Reading mutations in a minibinder against a Helicobacter ankyrin repeat protein

The target is an ankyrin repeat domain-containing protein from Helicobacter, or possibly one domain of it.

Target sequence: MKHTIFFLVFLLFGYARADSIDTPTQQTHKIQSSLYKKWEKQWGNYQWNNNAIGNKSYAFETAYIIIEMIDKSDIDGLSYLYQALQKDKEHNMAFLNGIIGEPTFEKKAIDKANFEALEFLLKNDVIDINATISDDALQEYSLPTYATQKLQEAKAKGDSKAIQNYEKIIKFLQEYETK

Starting minibinder, 77 residues: MSKYNQYSDEDVEKMTAAEAIQVMLDIFYDFPELAEKHKDIARYLRRKKGKKISPKTEAFLKELMIDLIEDLKKHLQ

This is the structural model for those sequences.
């Protein structure tokens, strides 16, 4: 299902995977994401180790950069960072989700009406379709219910671009649940 | 030496996330050189003071508190 078909399509379209990137210098020069370059300069060679404070600094800074990539719709940066983090599967992008608390990656994506970020997170198993989002009143919502509330807020504001994005998000989530 | 030596690992496990955040912020207030050394962590804790913390983040914060107390002991040697 989601784990098989989307991986094959991703590979067949030939977007550079992290495993095909042999030299960091060559890939860094081709990468347009300033947020990824910023992260790579400071943390690209970091390895989880026995320096427990350093591990926490790395985790918090990396999670904040992921949130910023989602906030600015830097999907290329997300993709490069996802691949870089997959070298340590115990401390990958899924591990980092929620490590700083609020926002989670999915909450930021839905708050920003960012379909491409949400699609990326689900298709790469960074989040589970059954993830929940907590609001400020500590009420928990499913992803489709939260997106529906955001759609109603966008309608009340007359924000036609956000409305279109939330409708796309809701359709995607509904289709994803039936797979 | 430090009043923060009183926290055993078991004591930290019993704490809430809010209590752990406050103790770590108190350490940074008492030892501003440590706050500068770990300014990314100090910034994170200030942002999270008073906010709800997930169980995953709470566990990570408790580990962080243990690590920070150990770093403080080394700083004071």
């Amino acid at each position: 299902m989601k784990h098989t078909i989307f991986f094959l399509v991703f590979l067949l379209f030939g977007y550079a995977r992290a495993d095909s990137i042999d030299t960091p210098t060559q890939q860094t020069h081709k990468i347009q994401s300033s947020l990824y370059k910023k992260w790579e300069k400071q943390w690209g060679n970091y390895q989880w180790n026995n320096n427990a404070i350093g591990n926490k600094s790395y985790a918090f800074e990396t999670a904040y950069i992921i949130i910023e990539m989602i906030d600015k719709s830097d999907i290329d940066g997300l993709s490069y960072l996802y691949q870089a983090l997959q070298k340590d599967k115990e401390h990958n992008m899924a591990f980092l989700n929620g490590i700083i608390g609020e926002p989670t990656f999915e909450k930021k994506a839905i708050d920003k009406a960012n379909f491409e970020a949400l699609e990326f997170l689900l298709k790469n198993d960074v989040i589970d379709i059954n993830a929940t989002i907590s609001d400020d009143a500590l009420q928990e919502y499913s992803l489709p219910t939260y997106a529906t509330q955001k759609l109603q807020e966008a309608k009340a504001k007359g924000d036609s671009k956000a409305i279109q994005n939330y409708e796309k998000i809701i359709k995607f989530l509904q289709e994803y649940e039936t797979k | 030496m430090s009043k923060y030596n009183q926290y055993s690992d078991e004591d930290v496990e019993k704490m809430t996330a809010a209590e752990a955040i406050q103790v770590m912020l108190d350490i940074f207030y008492d030892f501003p050189e440590l706050a500068e050394k770990h300014k990314d962590i100090a910034r994170y804790l200030r942002r999270k003071k008073g906010k709800k913390i997930s169980p995953k983040t709470e566990a990570f914060l408790k580990e962080l508190m243990i690590d920070l107390i150990e770093d403080l002991k080394k700083h004071l040697q």

The site centres on a helical stretch of the target bearing Ala52, Ile53, Lys56, Ser57, Phe60, Glu61 and Tyr64, together with the Ile99 to Glu102 loop and a patch around Leu138. All structures and outcomes here are computed, and none has been measured. Each trial mutates the running best, which is replaced only when a variant outranks it.

How would you characterise the effect of D40Y on binding? Very favourable: predicted binding improves greatly, and the mutation is carried forward. In binder helix 5, Asp40 hydrogen-bonds to target Ser57 but sits close to the negative Glu61. Tyrosine gives up that bond and lies against target Phe60, Glu61 and Tyr64. Relief of charge repulsion is a likely cause, perhaps helped by the new packing.

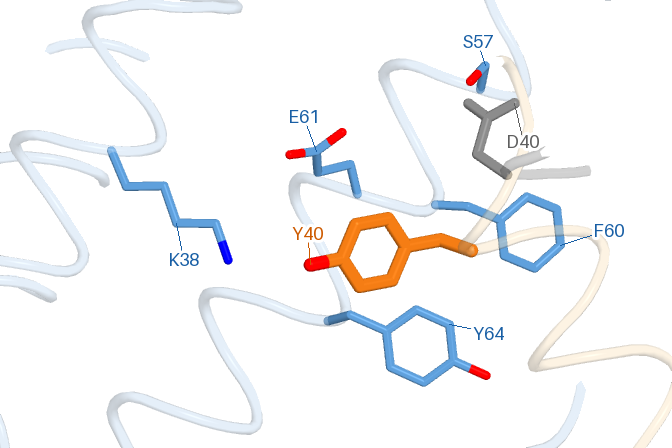
D40Y, with the old side chain gray, the new one orange and target residues blue, including Ser57, Phe60, Glu61 and Tyr64. The close-ups each come from a single predicted structure, whose polar contacts are dashed; the text follows the consensus of the predictions, so the two can differ.

Does I41L with T57Y represent an improvement? No, a large predicted regression. Binder Ile41 nestles among target Ile53, Lys56, Ser57 and Phe60, whereas leucine only grazes Ile53 and Phe60. In binder helix 6, Tyr57 trades threonine's contact with target Ile100 for packing and a backbone hydrogen bond at Gly101. The looser fit at 41 may be responsible, but the trial cannot separate the mutations.

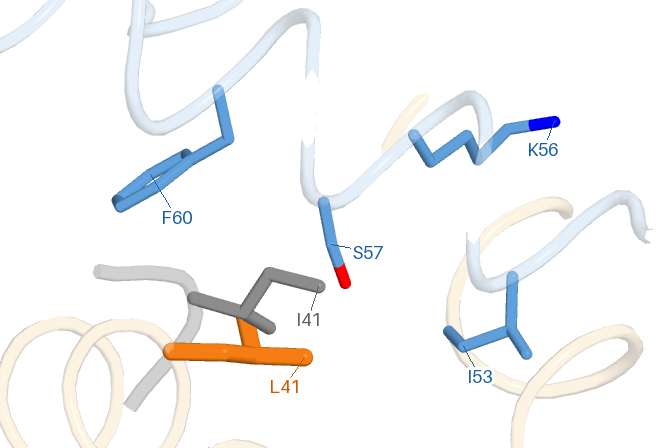
I41L beside target Ile53, Lys56, Ser57 and Phe60.

What does K48E do to complex formation? It is predicted to disfavour it. Lys48, in binder helix 5, rests on target Gly101 and forms a salt bridge with Glu102. Glutamate hardly reaches Glu102, probably because attraction has become repulsion.

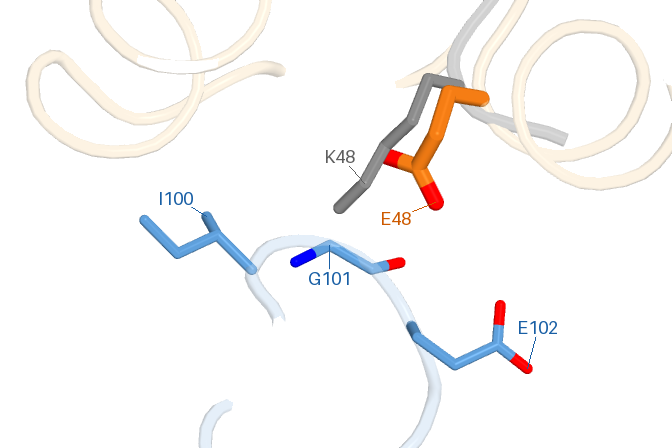
K48E beside target Ile100, Gly101 and Glu102.

Does Y40A with D71M give the target a stronger partner than the running best? Yes, a stronger one is predicted, and both mutations are kept. Binder Ala40 still touches target Phe60, Glu61 and Tyr64, so those contacts need no ring. In binder helix 6, Met71 meets target Ile53 as aspartate did, and a nonpolar side chain plausibly suits that neighbour better. Either mutation, or both, could supply the gain.

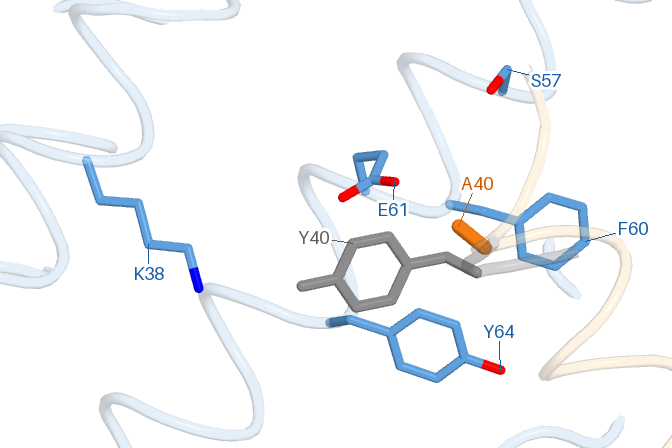
Y40A near target Ser57, Phe60, Glu61 and Tyr64.

Does K52M with D67I make this a weaker binder? Yes, much weaker in the prediction. Met52, in a binder loop, retains lysine's contacts with target Ala137 and Leu138. Binder Ile67 stays against target Ala52 and Ile53 but cannot make aspartate's salt bridge to Lys56, which also loses contact with binder Phe60 and Leu64. That disruption is a likely cause, though neither mutation is tried alone.

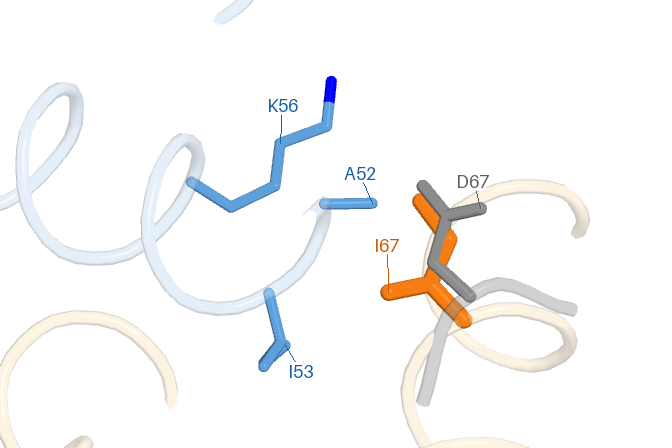
D67I beside target Ala52, Ile53 and Lys56.

What is the effect of I41D? Very unfavourable: predicted binding suffers badly. Binder Asp41 forms a salt bridge with target Lys56, but isoleucine's packing on Ile53, Lys56, Ser57 and Phe60 disappears, and the binder docks differently. A charge seems poorly suited to this largely nonpolar spot.

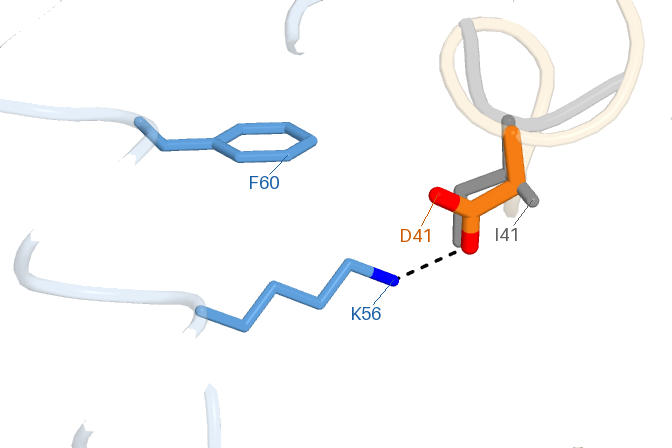
I41D with target Lys56 and Phe60, the old binder superimposed on the new pose.

Is the F60R variant an improvement? No, predicted binding is about the same, so phenylalanine stays. Binder Phe60, in helix 6, lies against target Lys56, Phe60 and Ile100. Arginine instead hydrogen-bonds to the backbone of target Gly98, which may offset the lost packing.

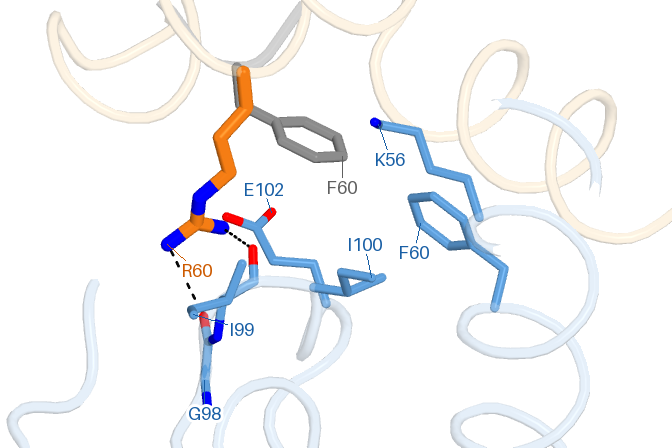
F60R near target Lys56, Phe60, Gly98 and Ile100.

How does R47E affect complex formation? It is predicted to favour it, and the mutation joins the running best. Arg47, in binder helix 5, forms a salt bridge with target Glu102. Glutamate instead packs against and hydrogen-bonds to target Tyr64, which also gains contact with binder Tyr44. Engaging that ring appears to be worth more than this particular salt bridge.

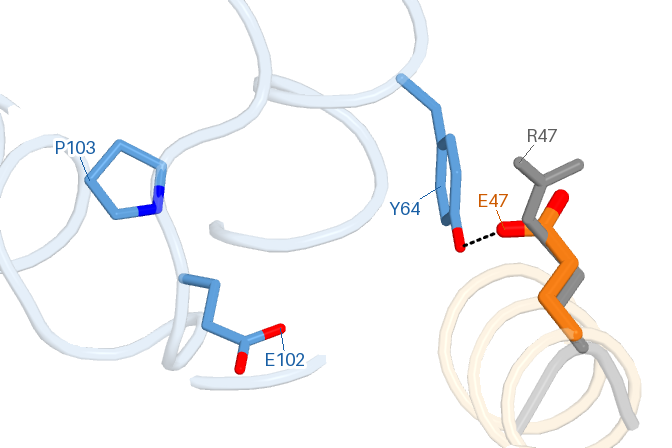
R47E beside target Tyr64, Glu102 and Pro103.

Does A40V give the target a stronger partner? No, a weaker one is predicted. Valine keeps alanine's contacts and adds target Ser57, but binder His38 stops packing on that serine, and binder Tyr44 loses its hydrogen bonds to target Tyr64 and Ile100. Since tyrosine fits at 40, size alone is an unlikely explanation. Valine's branching next to the backbone may sit badly in the helix.

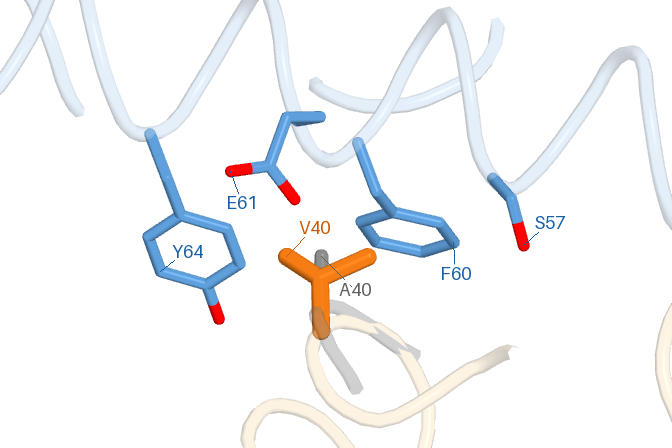
A40V beside target Ser57, Phe60, Glu61 and Tyr64.

Does L68R weaken the binder? Yes, modelled binding is weaker. Leu68, in binder helix 6, only brushes target Ile53, and arginine finds no lasting partner. Binder Glu63 and Asp67 lose packing on target Lys56 and Ala52 respectively, although the backbone of binder Lys37 gains a hydrogen bond to target Ser57. Leucine may matter indirectly, by helping to position its helix.

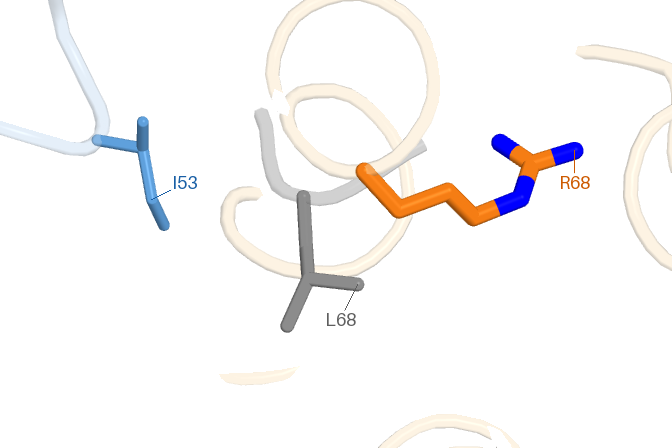
L68R beside target Ile53.

How would you characterise H38L with F60V? Very unfavourable: predicted binding falls sharply. In the running best, binder loop residue His38 touches target Ile53 and hydrogen-bonds to Ser57, while binder Phe60 meets target Lys56, Phe60 and Ile99. The variant cannot be placed reliably on the target, so it offers no contacts to interpret. The tolerance of F60R casts suspicion on H38L, but valine could carry a cost of its own.

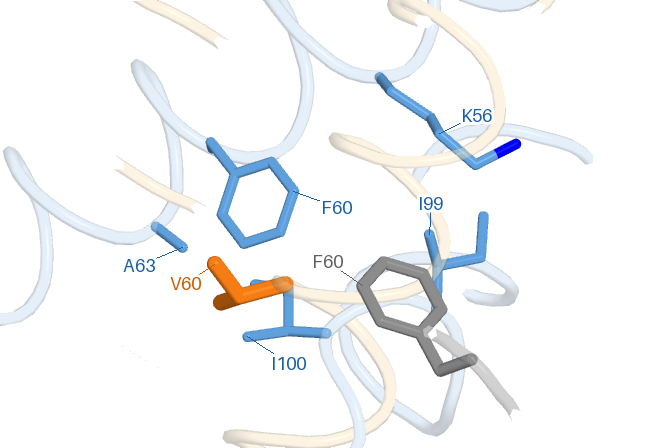
F60V near target Lys56, Phe60, Ile99 and Ile100, the variant superimposed on the earlier design's pose.

Does T57D improve binding? No, it is predicted to be neither clearly better nor worse, and threonine is retained. Binder Thr57 now hydrogen-bonds to target Glu102, whereas aspartate leans on Ile100, and binder Ile41 loses contact with target Phe60. The hydrogen bond appears dispensable.

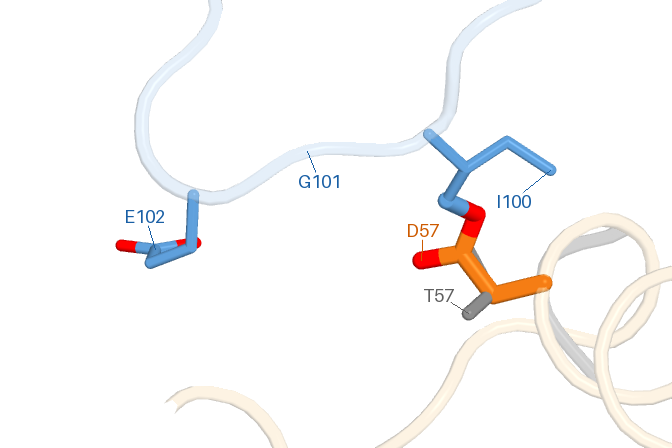
T57D beside target Ile100, Gly101 and Glu102.

What outcome would you predict for Y44P? Complex formation is predicted to be strongly disfavoured. Tyr44, in binder helix 5, packs against target Phe60, Tyr64 and Ile100 and makes hydrogen bonds with the last two. Proline still touches both rings but loses Ile100 and both bonds, and binder His38 parts from target Ser57. Lacking a backbone amide hydrogen, proline probably distorts the helix.

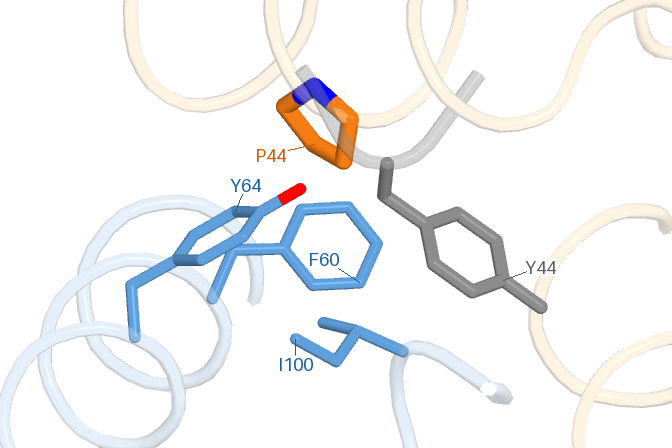
Y44P beside target Phe60, Tyr64 and Ile100.

Does Y44A make a stronger partner than the running best? No, a roughly equivalent one is predicted, so tyrosine stays. Binder Ala44 loses target Ile100 but still packs against Phe60 and Tyr64, and its backbone still hydrogen-bonds to Tyr64. Binder Lys48 swaps its salt bridge with target Glu102 for a bond to the Ile100 backbone. Set against proline, this suggests that an intact helix matters more here than the ring.

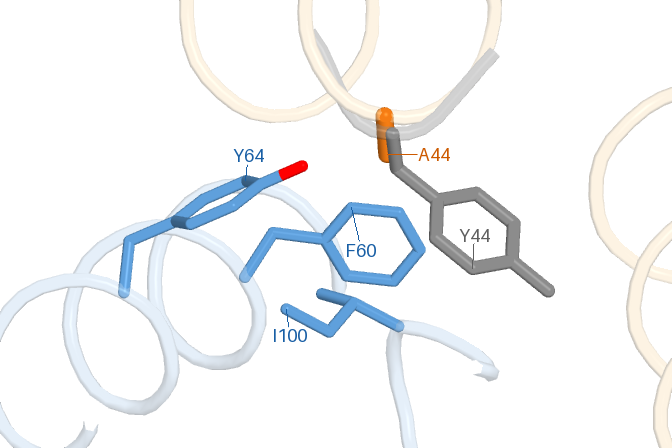
Y44A beside target Phe60, Tyr64 and Ile100.

Does L68Y make the binder weaker? Yes, it is predicted to be far weaker. Tyrosine sits more firmly on target Ile53 than leucine does, but binder His38 and Ile41 both lose that residue, and His38 loses its hydrogen bond to target Ser57. The bulky ring seems to displace more valuable contacts.

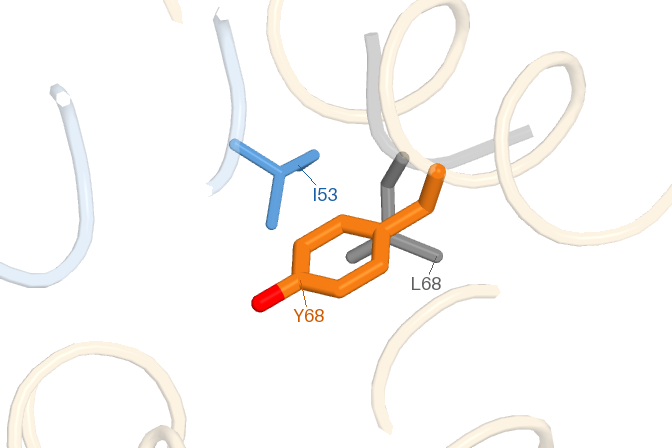
L68Y beside target Ile53.

What effect does I41N have? An unfavourable one: predicted binding suffers. Binder Asn41 keeps contact with target Phe60 but lets go of Ile53, Lys56 and Ser57. Together with the leucine and aspartate variants, this suggests that the position rewards both isoleucine's nonpolar character and its shape.

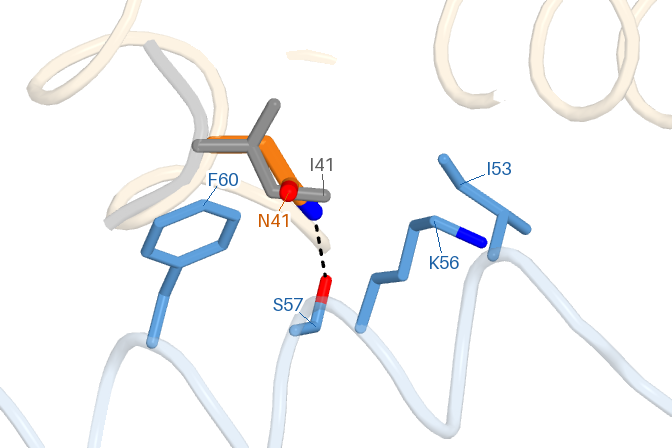
I41N beside target Ile53, Lys56, Ser57 and Phe60.

Does S54K represent an improvement? No, predicted binding is essentially unchanged, and serine remains. Ser54, in a binder loop, skims target Glu102 and Leu138. Lysine packs against Leu138, hydrogen-bonds to target Ser134 and forms a salt bridge with Glu140. Losses elsewhere may cancel these gains: binder Tyr44 no longer bonds to target Ile100, and binder Glu63 no longer packs against target Lys56.

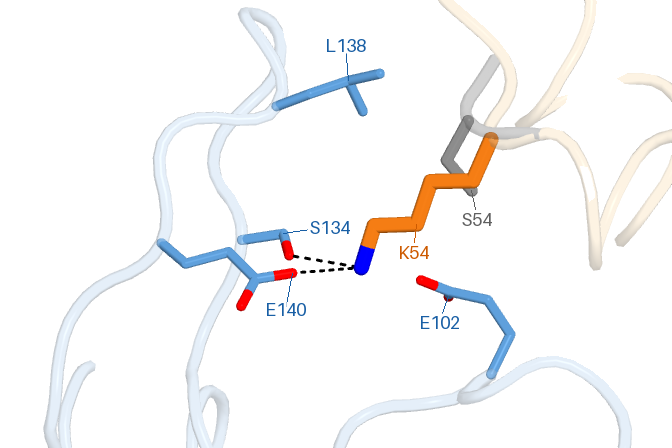
S54K beside target Glu102, Ser134, Leu138 and Glu140.

The best design overall carries D40A, R47E and D71M relative to the start, and is predicted to bind far better, with a confidently modelled interface.

Final sequence: MSKYNQYSDEDVEKMTAAEAIQVMLDIFYDFPELAEKHKAIARYLREKKGKKISPKTEAFLKELMIDLIEMLKKHLQ

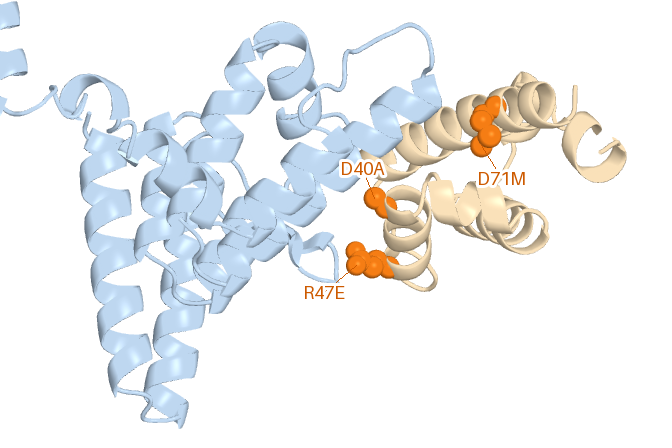
The whole final complex, with the target pale blue, the binder pale orange and the side chains that differ from the start as orange spheres.

The predictions favour a binder whose helices 5 and 6 cover target Ile53, Phe60 and Tyr64. Binder position 41 is best served by isoleucine, and position 40 by an uncharged residue such as alanine beside target Glu61. Around this core, the favoured pairings are binder Glu47 with target Tyr64 and binder Lys48 with the target's Glu102 loop. Binder His38 on target Ser57, binder Asp67 on target Lys56 and binder Met71 on target Ile53 also look useful, though each is changed only alongside another mutation. Leucine is preferred at binder position 68 despite its slight contact, while positions 44, 54, 57 and 60 each tolerate a very different side chain.

On the binder, the predictions disfavour acidic residues at 40, 41 and 48, polar residues at 41, valine at 40, proline at 44, and arginine or tyrosine at 68. An added contact seems to offer little when it unsettles those already holding the target helix.